Client: My target is 40S ribosomal protein S12: MSDTPAEEVADVPMAEEPAAPGEPMDIMTALQLVLKKAVAHDGLARGLNESVKAIERNNALLCVMAEDCDQPDYTKLIEALCHEHNDVAMIQVTHKLQLGEWAGLCKVDSEGEARKVVGCSCVVVTDYGEETEGLNVLTEYLKTKA

The starting antibody Fv is: VH: QVQLQESGPGLVKPSETLSLTCTVSGFSVSAHALHWVRQAPGKGLEWLGVIHNTGSTDYNTPFTSRLTISVDTSKNQFSLKLSSVTAADTAVYYCARRYDGAFHHWGQGTLVTVSS VL: EIVLTQSPDFQSVTPKEKVTITCRASQSVGRFLHWYQQKPDQSPKLLIKHTDELESGIPSRFSGSGSGTDFTLTINSLEAEDAATYYCQQSYHPLVTFGQGTKLEIK

The predicted pose of the binder on its target:
Amino acid sequence: MSDTPAEEVADVPMAEEPAAPGEPMDIMTALQLVLKKAVAHDGLARGLNESVKAIERNNALLCVMAEDCDQPDYTKLIEALCHEHNDVAMIQVTHKLQLGEWAGLCKVDSEGEARKVVGCSCVVVTDYGEETEGLNVLTEYLKTKA
Amino acid sequence: QVQLQESGPGLVKPSETLSLTCTVSGFSVSAHALHWVRQAPGKGLEWLGVIHNTGSTDYNTPFTSRLTISVDTSKNQFSLKLSSVTAADTAVYYCARRYDGAFHHWGQGTLVTVSS
Amino acid sequence: EIVLTQSPDFQSVTPKEKVTITCRASQSVGRFLHWYQQKPDQSPKLLIKHTDELESGIPSRFSGSGSGTDFTLTINSLEAEDAATYYCQQSYHPLVTFGQGTKLEIK
């Protein structure tokens, strides 16, 4: 599936707006923006198989897992691989559908809403693309979790 | 079938550590994310934290310095420790299992009173 | 943090009437909004998950609707046993939050 559908989302900003002006960016908004940038720079491995390969090659910068992936063997494998390969930072989101949408496994309609979302249990960032406010927020959050 | 049951002391002195255990049956503690939620008398539900099936934890912001959630797979239990308690920590404490974002199974709850 | 604000805090209602409870999120939670019923001295009970998916064993008079930031729980024909406190909960953000609760009493 092409990542650049013909449908135009002309009036929708490239990233979700933060909360009201003057409020700190929410960590889930930051993650969504980071994943969007990674997709745009071909820096996102999507799905368990691609993610494992990216981690094993020492290409992983961040691993994102969906909580509703109820397969403990895969979850434990990914965690062990992240630890063995330079302690790759991990963050969880709740829903595979949420992660799939943020990873670009969907179509976007003319109103900017995601359609035909394919659920995704795991993604790995291999290239953040650009340094952004979202990446700065995410990085600081991950330091507090260490 | 699926059951969760809280246990522990019902009375804790201020400044001490509140310690509770949730005993689970019908599933393995290593297969699901497991949560603690509390409810002060006459008040609403307050989420405390989770231990994920990976062993990692996430705690609600006010509790990050005082809360520890851990699992004992050999006993099929998970536990809560909340240090430096005050009267504000008096509540009914629930353990719960979340599935697909929603809490389908709850323990019966146990009241913990913080009082000298 | 995603704040969920319920309305009303309290409602005294007549049996057989339609009751509507709202939940407003401080930011979009998509469809990841759930409703619970809690009777006195009992654990919460899941009624509806994902906005409008009625749980097994829950009477069909309960329904849910909404999306994004605005959600509604509806009881189409109130029964006396529905007197309880109702909570919404979001799962969009890993930091779980609940609404403050809506208490329903029978007139």
């Amino acid at each position: 599936m092409s990542d650049t559908p013909a449908e135009e989302v002309a009036d929708v900003p490239m990233a979700e707006e933060p909360a009201a002006p003057g409020e700190p960016m929410d960590i889930m908004t930051a993650l969504q923006l980071v994943l969007k940038k990674a997709v745009a720079h071909d820096g996102l491995a999507r799905g368990l198989n691609e993610s494992v390969k990216a981690i094993e090659r020492n290409n992983a910068l961040l691993c994102v897992m969906a909580e509703d992936c109820d397969q403990p063997d895969y979850t434990k494998l990914i965690e062990a691989l992240c630890h063995e390969h330079n302690d790759v930072a991990m963050i969880q989101v709740t829903h595979k559908l949420q992660l799939g949408e943020w990873a670009g496994l969907c179509k976007v309609d003319s109103e900017g809403e995601a359609r035909k979302v394919v659920g995704c249990s795991c993604v790995v960032v291999t290239d953040y693309g650009e340094e952004t406010e979202g990446l700065n927020v995410l990085t600081e959050y991950l330091k507090t979790k260490a | 079938q699926v059951q969760l049951q809280e246990s522990g002391p019902g009375l804790v002195k201020p400044s001490e550590t509140l310690s509770l255990t949730c005993t689970v049956s019908g599933f393995s503690v290593s297969a699901h994310a497991l949560h603690w939620v509390r409810q002060a008398p006459g008040k609403g539900l307050e989420w405390l934290g989770v231990i994920h099936n990976t062993g990692s934890t996430d705690y609600n912001t006010p509790f990050t310095s005082r809360l520890t959630i851990s699992v004992d797979t050999s006993k099929n239990q998970f536990s809560l420790k909340l240090s430096s308690v005050t009267a504000a920590d008096t509540a009914v404490y629930y353990c719960a299992r979340r599935y697909d974002g929603a809490f389908h199974h709850w323990g019966q709850g146990t009241l913990v009173t913080v009082s000298s | 943090e995603i704040v969920l604000t319920q309305s009303p805090d309290f409602q005294s209602v007549t049996p057989k009437e339609k009751v509507t409870i709202t939940c407003r999120a401080s930011q979009s939670v998509g469809r990841f909004l759930h409703w619970y019923q809690q009777k006195p001295d009992q654990s919460p009970k899941l009624l509806i998950k994902h906005t409008d998916e009625l749980e097994s064993g829950i009477p069909s008079r309960f329904s849910g609707s909404g999306s994004g930031t605005d959600f509604t729980l509806t009881i189409n024909s109130l029964e006396a046993e529905d007197a309880a406190t109702y909570y919404c909960q979001q799962s969009y953000h890993p930091l779980v939050t609940f609404g403050q609760g809506t208490k329903l009493e029978i007139k």

Where do they meet?

Consultant: The structures and binding outcomes here are all computed, not measured. H: and L: mark the binder's heavy and light chains, each numbered sequentially; unprefixed residues are the target's. The heavy chain meets Glu67 in an acidic loop, Gln92 on a strand, and Lys145. The light chain covers loop residues Asp26, Thr94 and His95, and helical Met28, Gln98 and Trp102.

Client: Were the binder to carry H:R98K and H:G101D, how would it fare against the start?

Consultant: Likely far worse. In CDR-H3, H:Arg98 forms a salt bridge with Glu67, and H:Gly101 grazes Thr94 and His95. The variant cannot be placed reliably. Lysine keeps the charge, so aspartate crowding the glycine's space is a plausible but unisolated cause. The start remains the current lead.

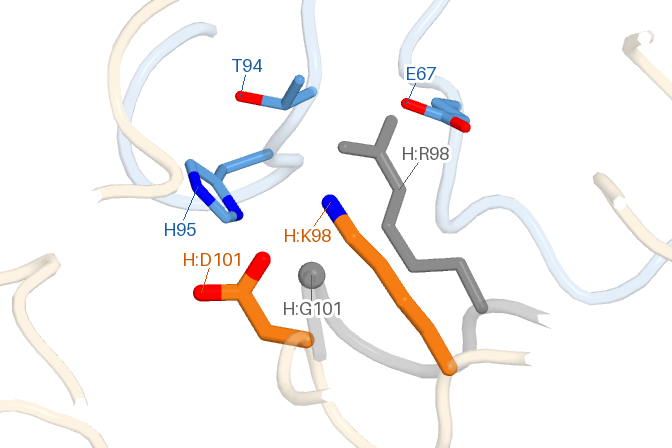
H:R98K and H:G101D near Glu67, Thr94 and His95, with old side chains gray, new ones orange and target residues blue. These views use one predicted model apiece and draw its polar contacts as dashes; the discussion ignores those that don't recur across predictions.

Client: Evaluate H:A31M, H:D58E and L:F32I: better binder, worse, or equivalent?

Consultant: A far worse binder, by prediction. Beforehand, H:Ala31 brushes Pro72, H:Asp58 pairs with Lys145, and L:Phe32 rests against His95. Losing that aromatic ring may matter, but no dependable arrangement emerges to show it.

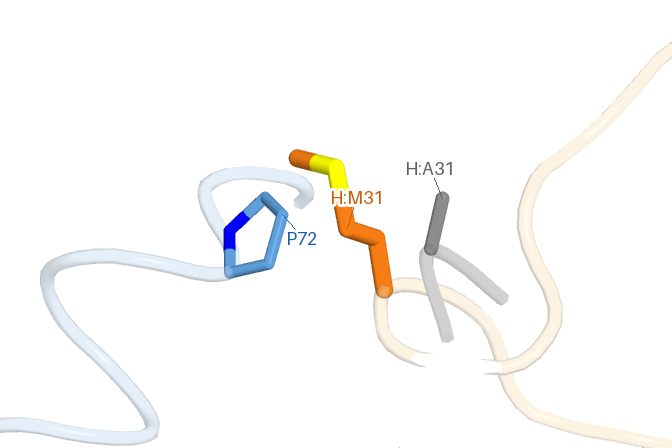
H:A31M near Pro72, overlaid on the earlier design's pose.

Client: Do H:A31Y and H:A33R improve recognition of the target?

Consultant: No, predicted recognition worsens. These CDR-H1 alanines lie by Pro72 and Glu67, respectively. Arginine could complement Glu67 in charge yet be too long for the space, though the new contacts are uncertain.

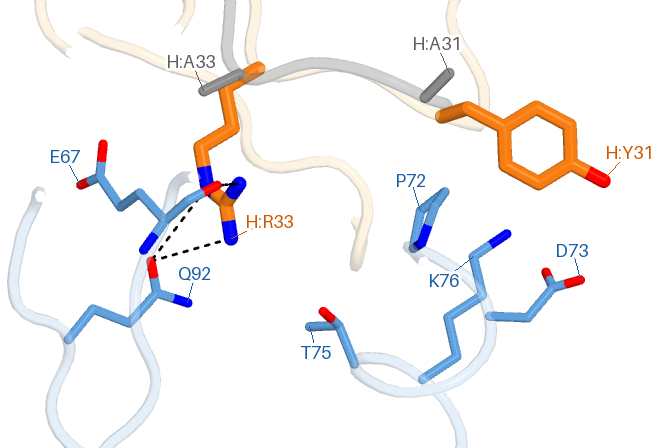
H:A31Y and H:A33R with target residues including Glu67, Pro72 and Gln92.

Client: Hypothetically, would H:T54R, H:G101D and L:H50D make binding worse or better?

Consultant: Much worse, as modelled. The original contacts are faint: H:Thr54 with Thr75 and Glu79, H:Gly101 with Thr94 and His95, and L:His50 with His95. The variant's placement is unclear. H:G101D again accompanies a large drop, which raises suspicion without proving it responsible.

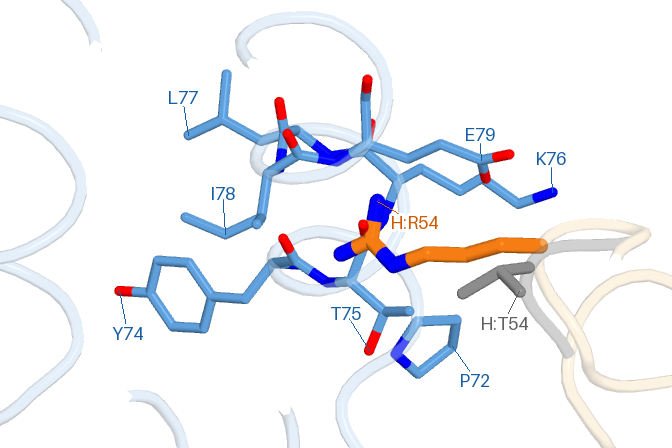
H:T54R beside the target stretch from Pro72 to Glu79, overlaid on the earlier pose.

Client: Assume H:H52Y and L:F32Y are introduced. Is binding predicted to drop?

Consultant: No, it's predicted to rise sharply, and this becomes the current lead. In CDR-H2, H:Tyr52 gives up histidine's hydrogen bond to Gln92 but lies against both Gln92 and Glu67. In CDR-L1, L:Tyr32 keeps His95 and also reaches Gln98. H:His35 gains a hydrogen bond to Glu67 too. Broader aromatic coverage probably helps, though neither tyrosine earns the credit alone.

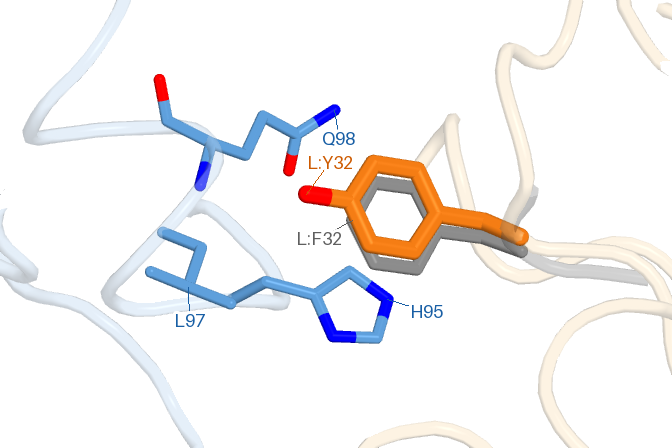
L:F32Y with His95, Leu97 and Gln98.

Client: How's binding affected by H:R98M and L:P94R?

Consultant: Very negatively, in the prediction. Methionine cannot keep H:Arg98's salt bridge to Glu67, while arginine puts a charge where L:Pro94, in CDR-L3, meets nonpolar Met28. Either mismatch could explain why the design finds no convincing fit.

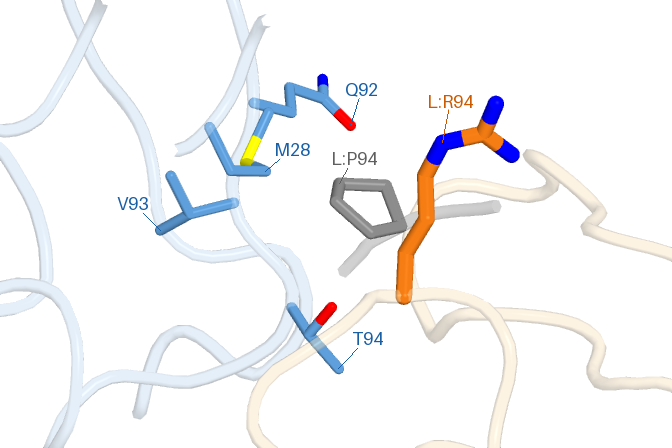
L:P94R with Met28, Gln92, Val93 and Thr94.

Client: With H:N53Y and L:Y92F, how would it fare against the current lead?

Consultant: Likely worse. H:Asn53 touches Thr75, and tyrosine adds Pro72. L:Phe92 retains the Trp102 contact and backbone hydrogen bond to Gln98, and adds Met28. These contacts don't explain the decline.

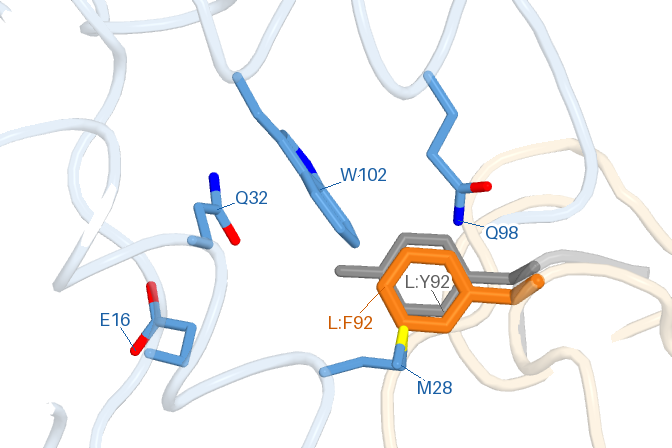
L:Y92F with target residues including Met28, Gln98 and Trp102.

Client: Evaluate H:A33S with H:T54S: better, worse, or equivalent?

Consultant: A better predicted binder, so both edits carry forward. H:Ser33 stays against Glu67 and adds a hydrogen bond, as a small hydroxyl can beside a carboxylate. H:Ser54 keeps threonine's contact with Thr75 but not Glu79. Neighbouring H:Asn53 now touches Pro72 and hydrogen-bonds to Thr75 and the Cys69 backbone. Together these may outweigh L:His93's lost hydrogen bond to Asp26.

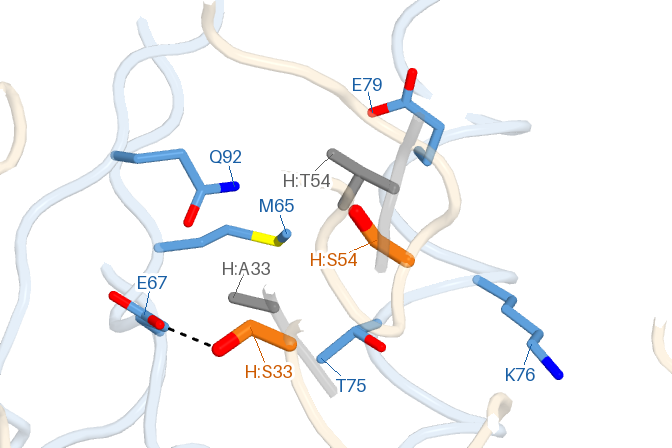
H:A33S and H:T54S with target residues including Glu67, Thr75 and Glu79.

Client: Do H:S33N, H:D100S and L:S91L confer improved recognition?

Consultant: No, recognition is expected to worsen greatly. In the current lead, H:Ser33 hydrogen-bonds to Glu67, and L:Ser91 to Thr94 and His95. Larger residues may not fit there, overwhelming any relief from removing H:Asp100's charge near Asp68. The new geometry is unresolved.

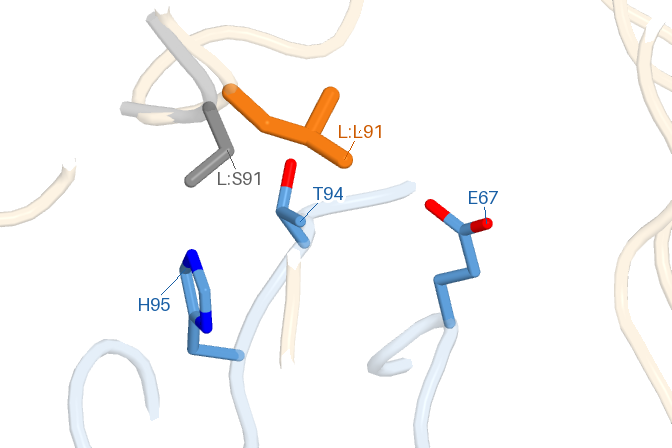
L:S91L with Glu67, Thr94 and His95, overlaid on the earlier pose.

Client: Would H:Y52D and L:H93K make this binder worse or better?

Consultant: Far worse, computationally, with no trustworthy placement. Aspartate replaces the ring lying against Glu67 and Gln92 with a charge that could repel Glu67. Lysine may also suit nonpolar Ile27 and Met28 less than L:His93 does.

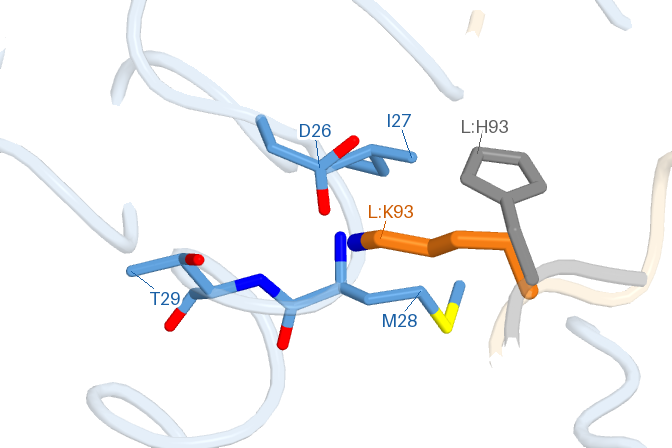
L:H93K beside Asp26 through Thr29, overlaid on the earlier pose.

Client: Assume H:S30I and H:V50L go in. Is binding predicted to drop?

Consultant: Yes, it's predicted to drop steeply. H:Ser30 skims Pro72 and Lys76, whereas isoleucine holds no lasting contact; H:Leu50, like valine, hardly reaches Glu67. Elsewhere, H:His35 loses its bond to Glu67, and H:Asn53 loses Cys69 and Pro72. Added bulk may shift the neighbouring loops.

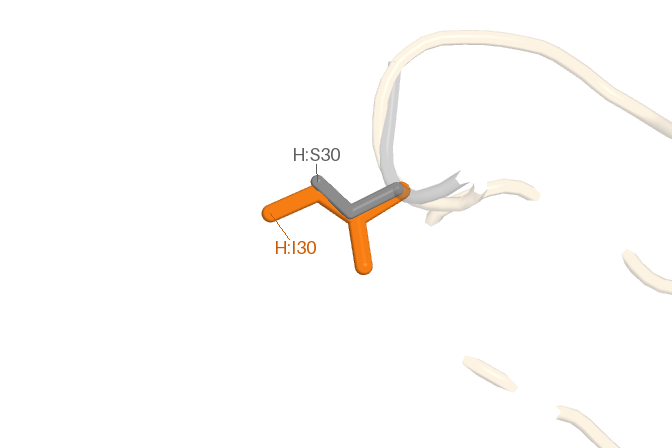
H:S30I, with the old binder laid onto the new pose and no target residue close enough to draw.

Client: How's binding affected by H:D58N, H:R98K and H:Y99K?

Consultant: Positively, in the model, making this the current lead. H:Lys98 keeps the salt bridge to Glu67 and also nestles against it. H:Asn58 gives up the bridge to Lys145, and neither H:Tyr99 nor its replacement steadily touches the target. A more positive binder may suit this acidic patch. Lysine's acceptance here also points toward H:G101D in their earlier pairing.

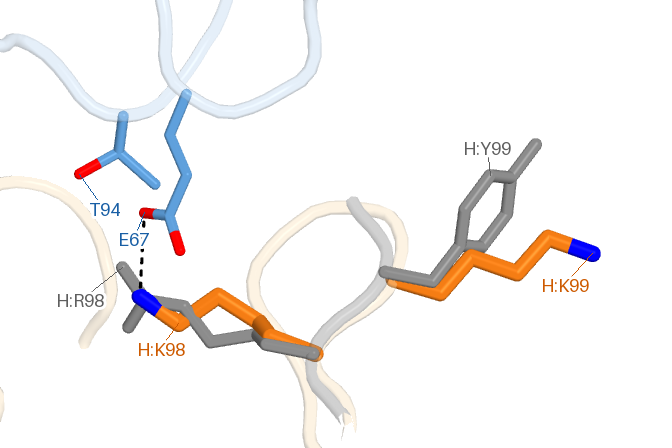
H:R98K and H:Y99K with Glu67 and Thr94.

Client: Were it to carry H:K98S, H:D100E and L:H93Y, how would it compare?

Consultant: Likely far worse than the current lead. Serine removes the charge paired with Glu67, glutamate leaves an acid at the position near Asp68, and tyrosine enlarges the ring beside Ile27 and Met28. The missing salt bridge is a reasonable suspect, but the modelled complex is too uncertain to tell.

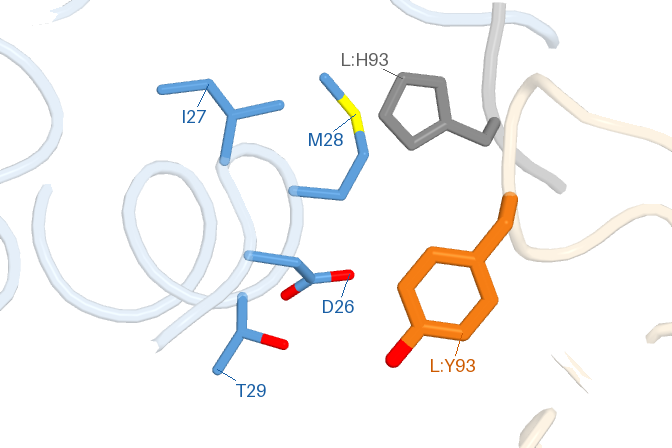
L:H93Y with Asp26, Ile27, Met28 and Thr29.

Client: Evaluate L:Y32R with L:S91L: better, worse, or equivalent?

Consultant: A much worse binder is predicted, without a settled orientation. L:Tyr32 covers His95 and Gln98, while L:Ser91 bonds to His95 through both backbone and side chain. Removing the ring and the serine hydroxyl together probably dismantles the fit around His95.

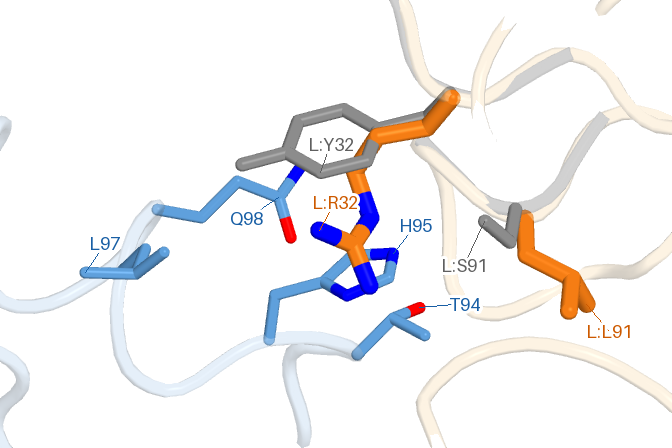
L:Y32R and L:S91L with Thr94, His95, Leu97 and Gln98, overlaid on the earlier pose.

Client: Do H:Y52P and H:D100G improve recognition?

Consultant: No, computed recognition worsens markedly. Proline loses tyrosine's contact with Glu67 and only brushes Gln92. Glycine removes the like charge near Asp68, just skimming it and His95. H:Asn53 trades Pro72 and its Thr75 bond for a bond to Gln92, H:Ser54 gains one to Glu79, and H:His35 loses its bond to Glu67. The new bonds apparently cannot compensate.

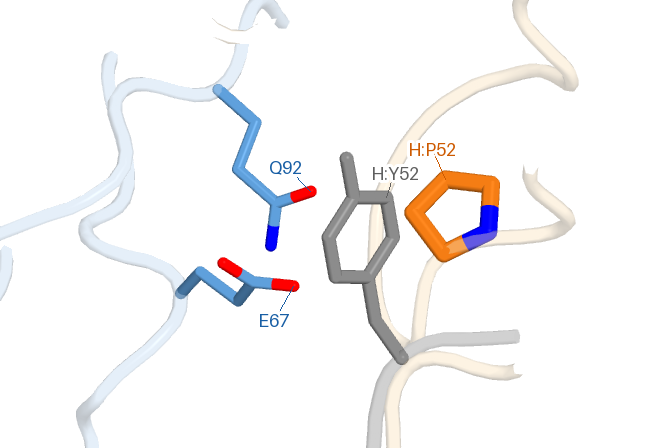
H:Y52P with Glu67 and Gln92.

Client: Hypothetically, would H:H35W and L:Y92L make binding worse or better?

Consultant: Far worse, by prediction. H:His35 hydrogen-bonds to Glu67, where tryptophan may be too bulky. L:Tyr92 lies against Met28 and Trp102, and leucine lacks its flat face. With no credible pose, the effects cannot be separated.

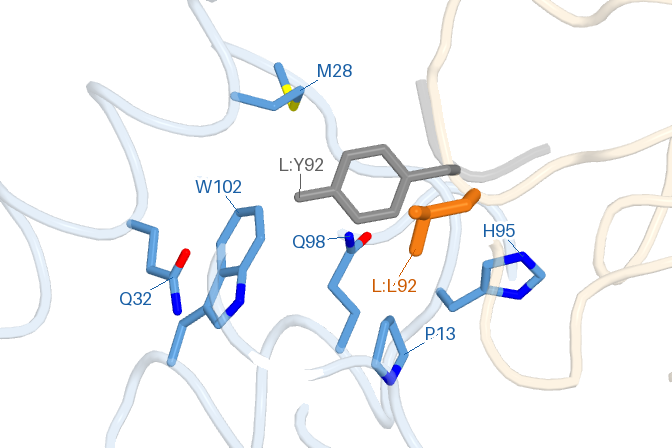
L:Y92L with target residues including Met28, Gln98 and Trp102.

Client: Assume H:N53Y and H:S54T are introduced. Is binding predicted to drop?

Consultant: Yes, a large drop is predicted. H:Tyr53 keeps Pro72 and Thr75 but loses asparagine's bond to the Cys69 backbone. H:Thr54 exchanges Thr75 for a hydrogen bond to Glu79, and H:Ser30's backbone bonds to Lys76. Across the site, L:Gln27 loses Asp26 and L:His93 loses Ile27, suggesting that the binder shifts at the light chain's expense.

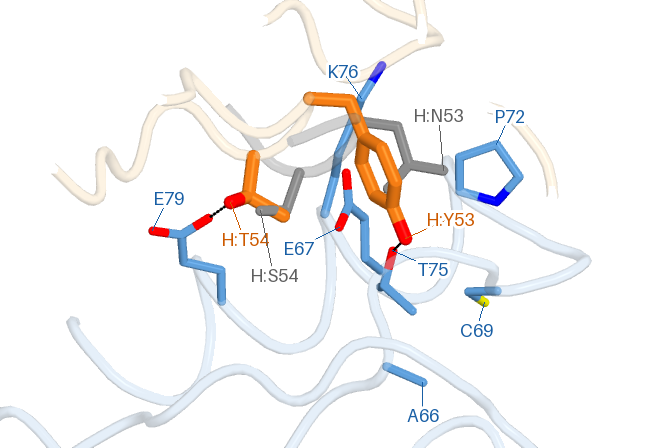
H:N53Y and H:S54T with target residues including Cys69, Pro72, Thr75 and Glu79.

Client: Which design comes out best overall?

Consultant: The one combining H:A33S, H:H52Y, H:T54S, H:D58N, H:R98K, H:Y99K and L:F32Y. Its interface is confidently modelled, and it is predicted to bind far better than the start: VH: QVQLQESGPGLVKPSETLSLTCTVSGFSVSAHSLHWVRQAPGKGLEWLGVIYNSGSTNYNTPFTSRLTISVDTSKNQFSLKLSSVTAADTAVYYCARKKDGAFHHWGQGTLVTVSS VL: EIVLTQSPDFQSVTPKEKVTITCRASQSVGRYLHWYQQKPDQSPKLLIKHTDELESGIPSRFSGSGSGTDFTLTINSLEAEDAATYYCQQSYHPLVTFGQGTKLEIK

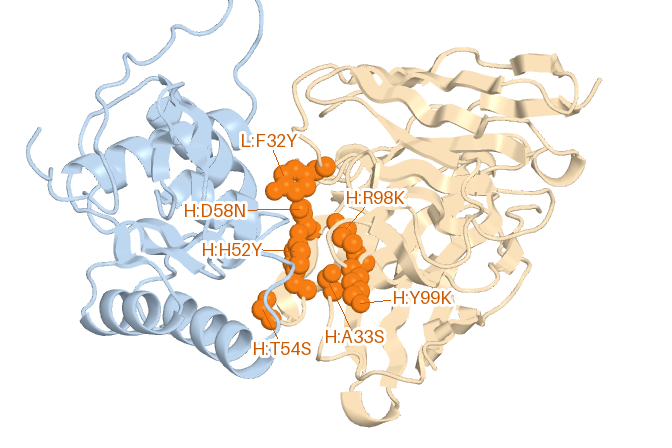
The final complex, with the target pale blue, the binder pale orange and side chains that differ from the start as orange spheres.

Client: So what does this target want from a binder?

Consultant: The predictions favor surrounding Glu67 with a positive charge at H:Lys98, compact hydrogen-bond donors at H:Ser33 and H:His35, and an aromatic ring at H:Tyr52 that also covers Gln92. Small polar H:Asn53, H:Ser54 and H:Ser56 suit the stretch from Cys69 to Glu79. The salt bridge to Lys145 appears dispensable.

On the light chain, they favor aromatic L:Tyr32 and small, hydrogen-bonding L:Ser91 around His95, with the rings of L:Tyr92, L:His93 and L:Pro94 against Met28.

Because the edits come in groups, advice on single positions is inference. Still, the predictions argue against removing Glu67's charged partner, putting acids at H:Tyr52 or H:Gly101, placing long charged side chains against Met28, or adding bulk where small residues make the hydrogen bonds.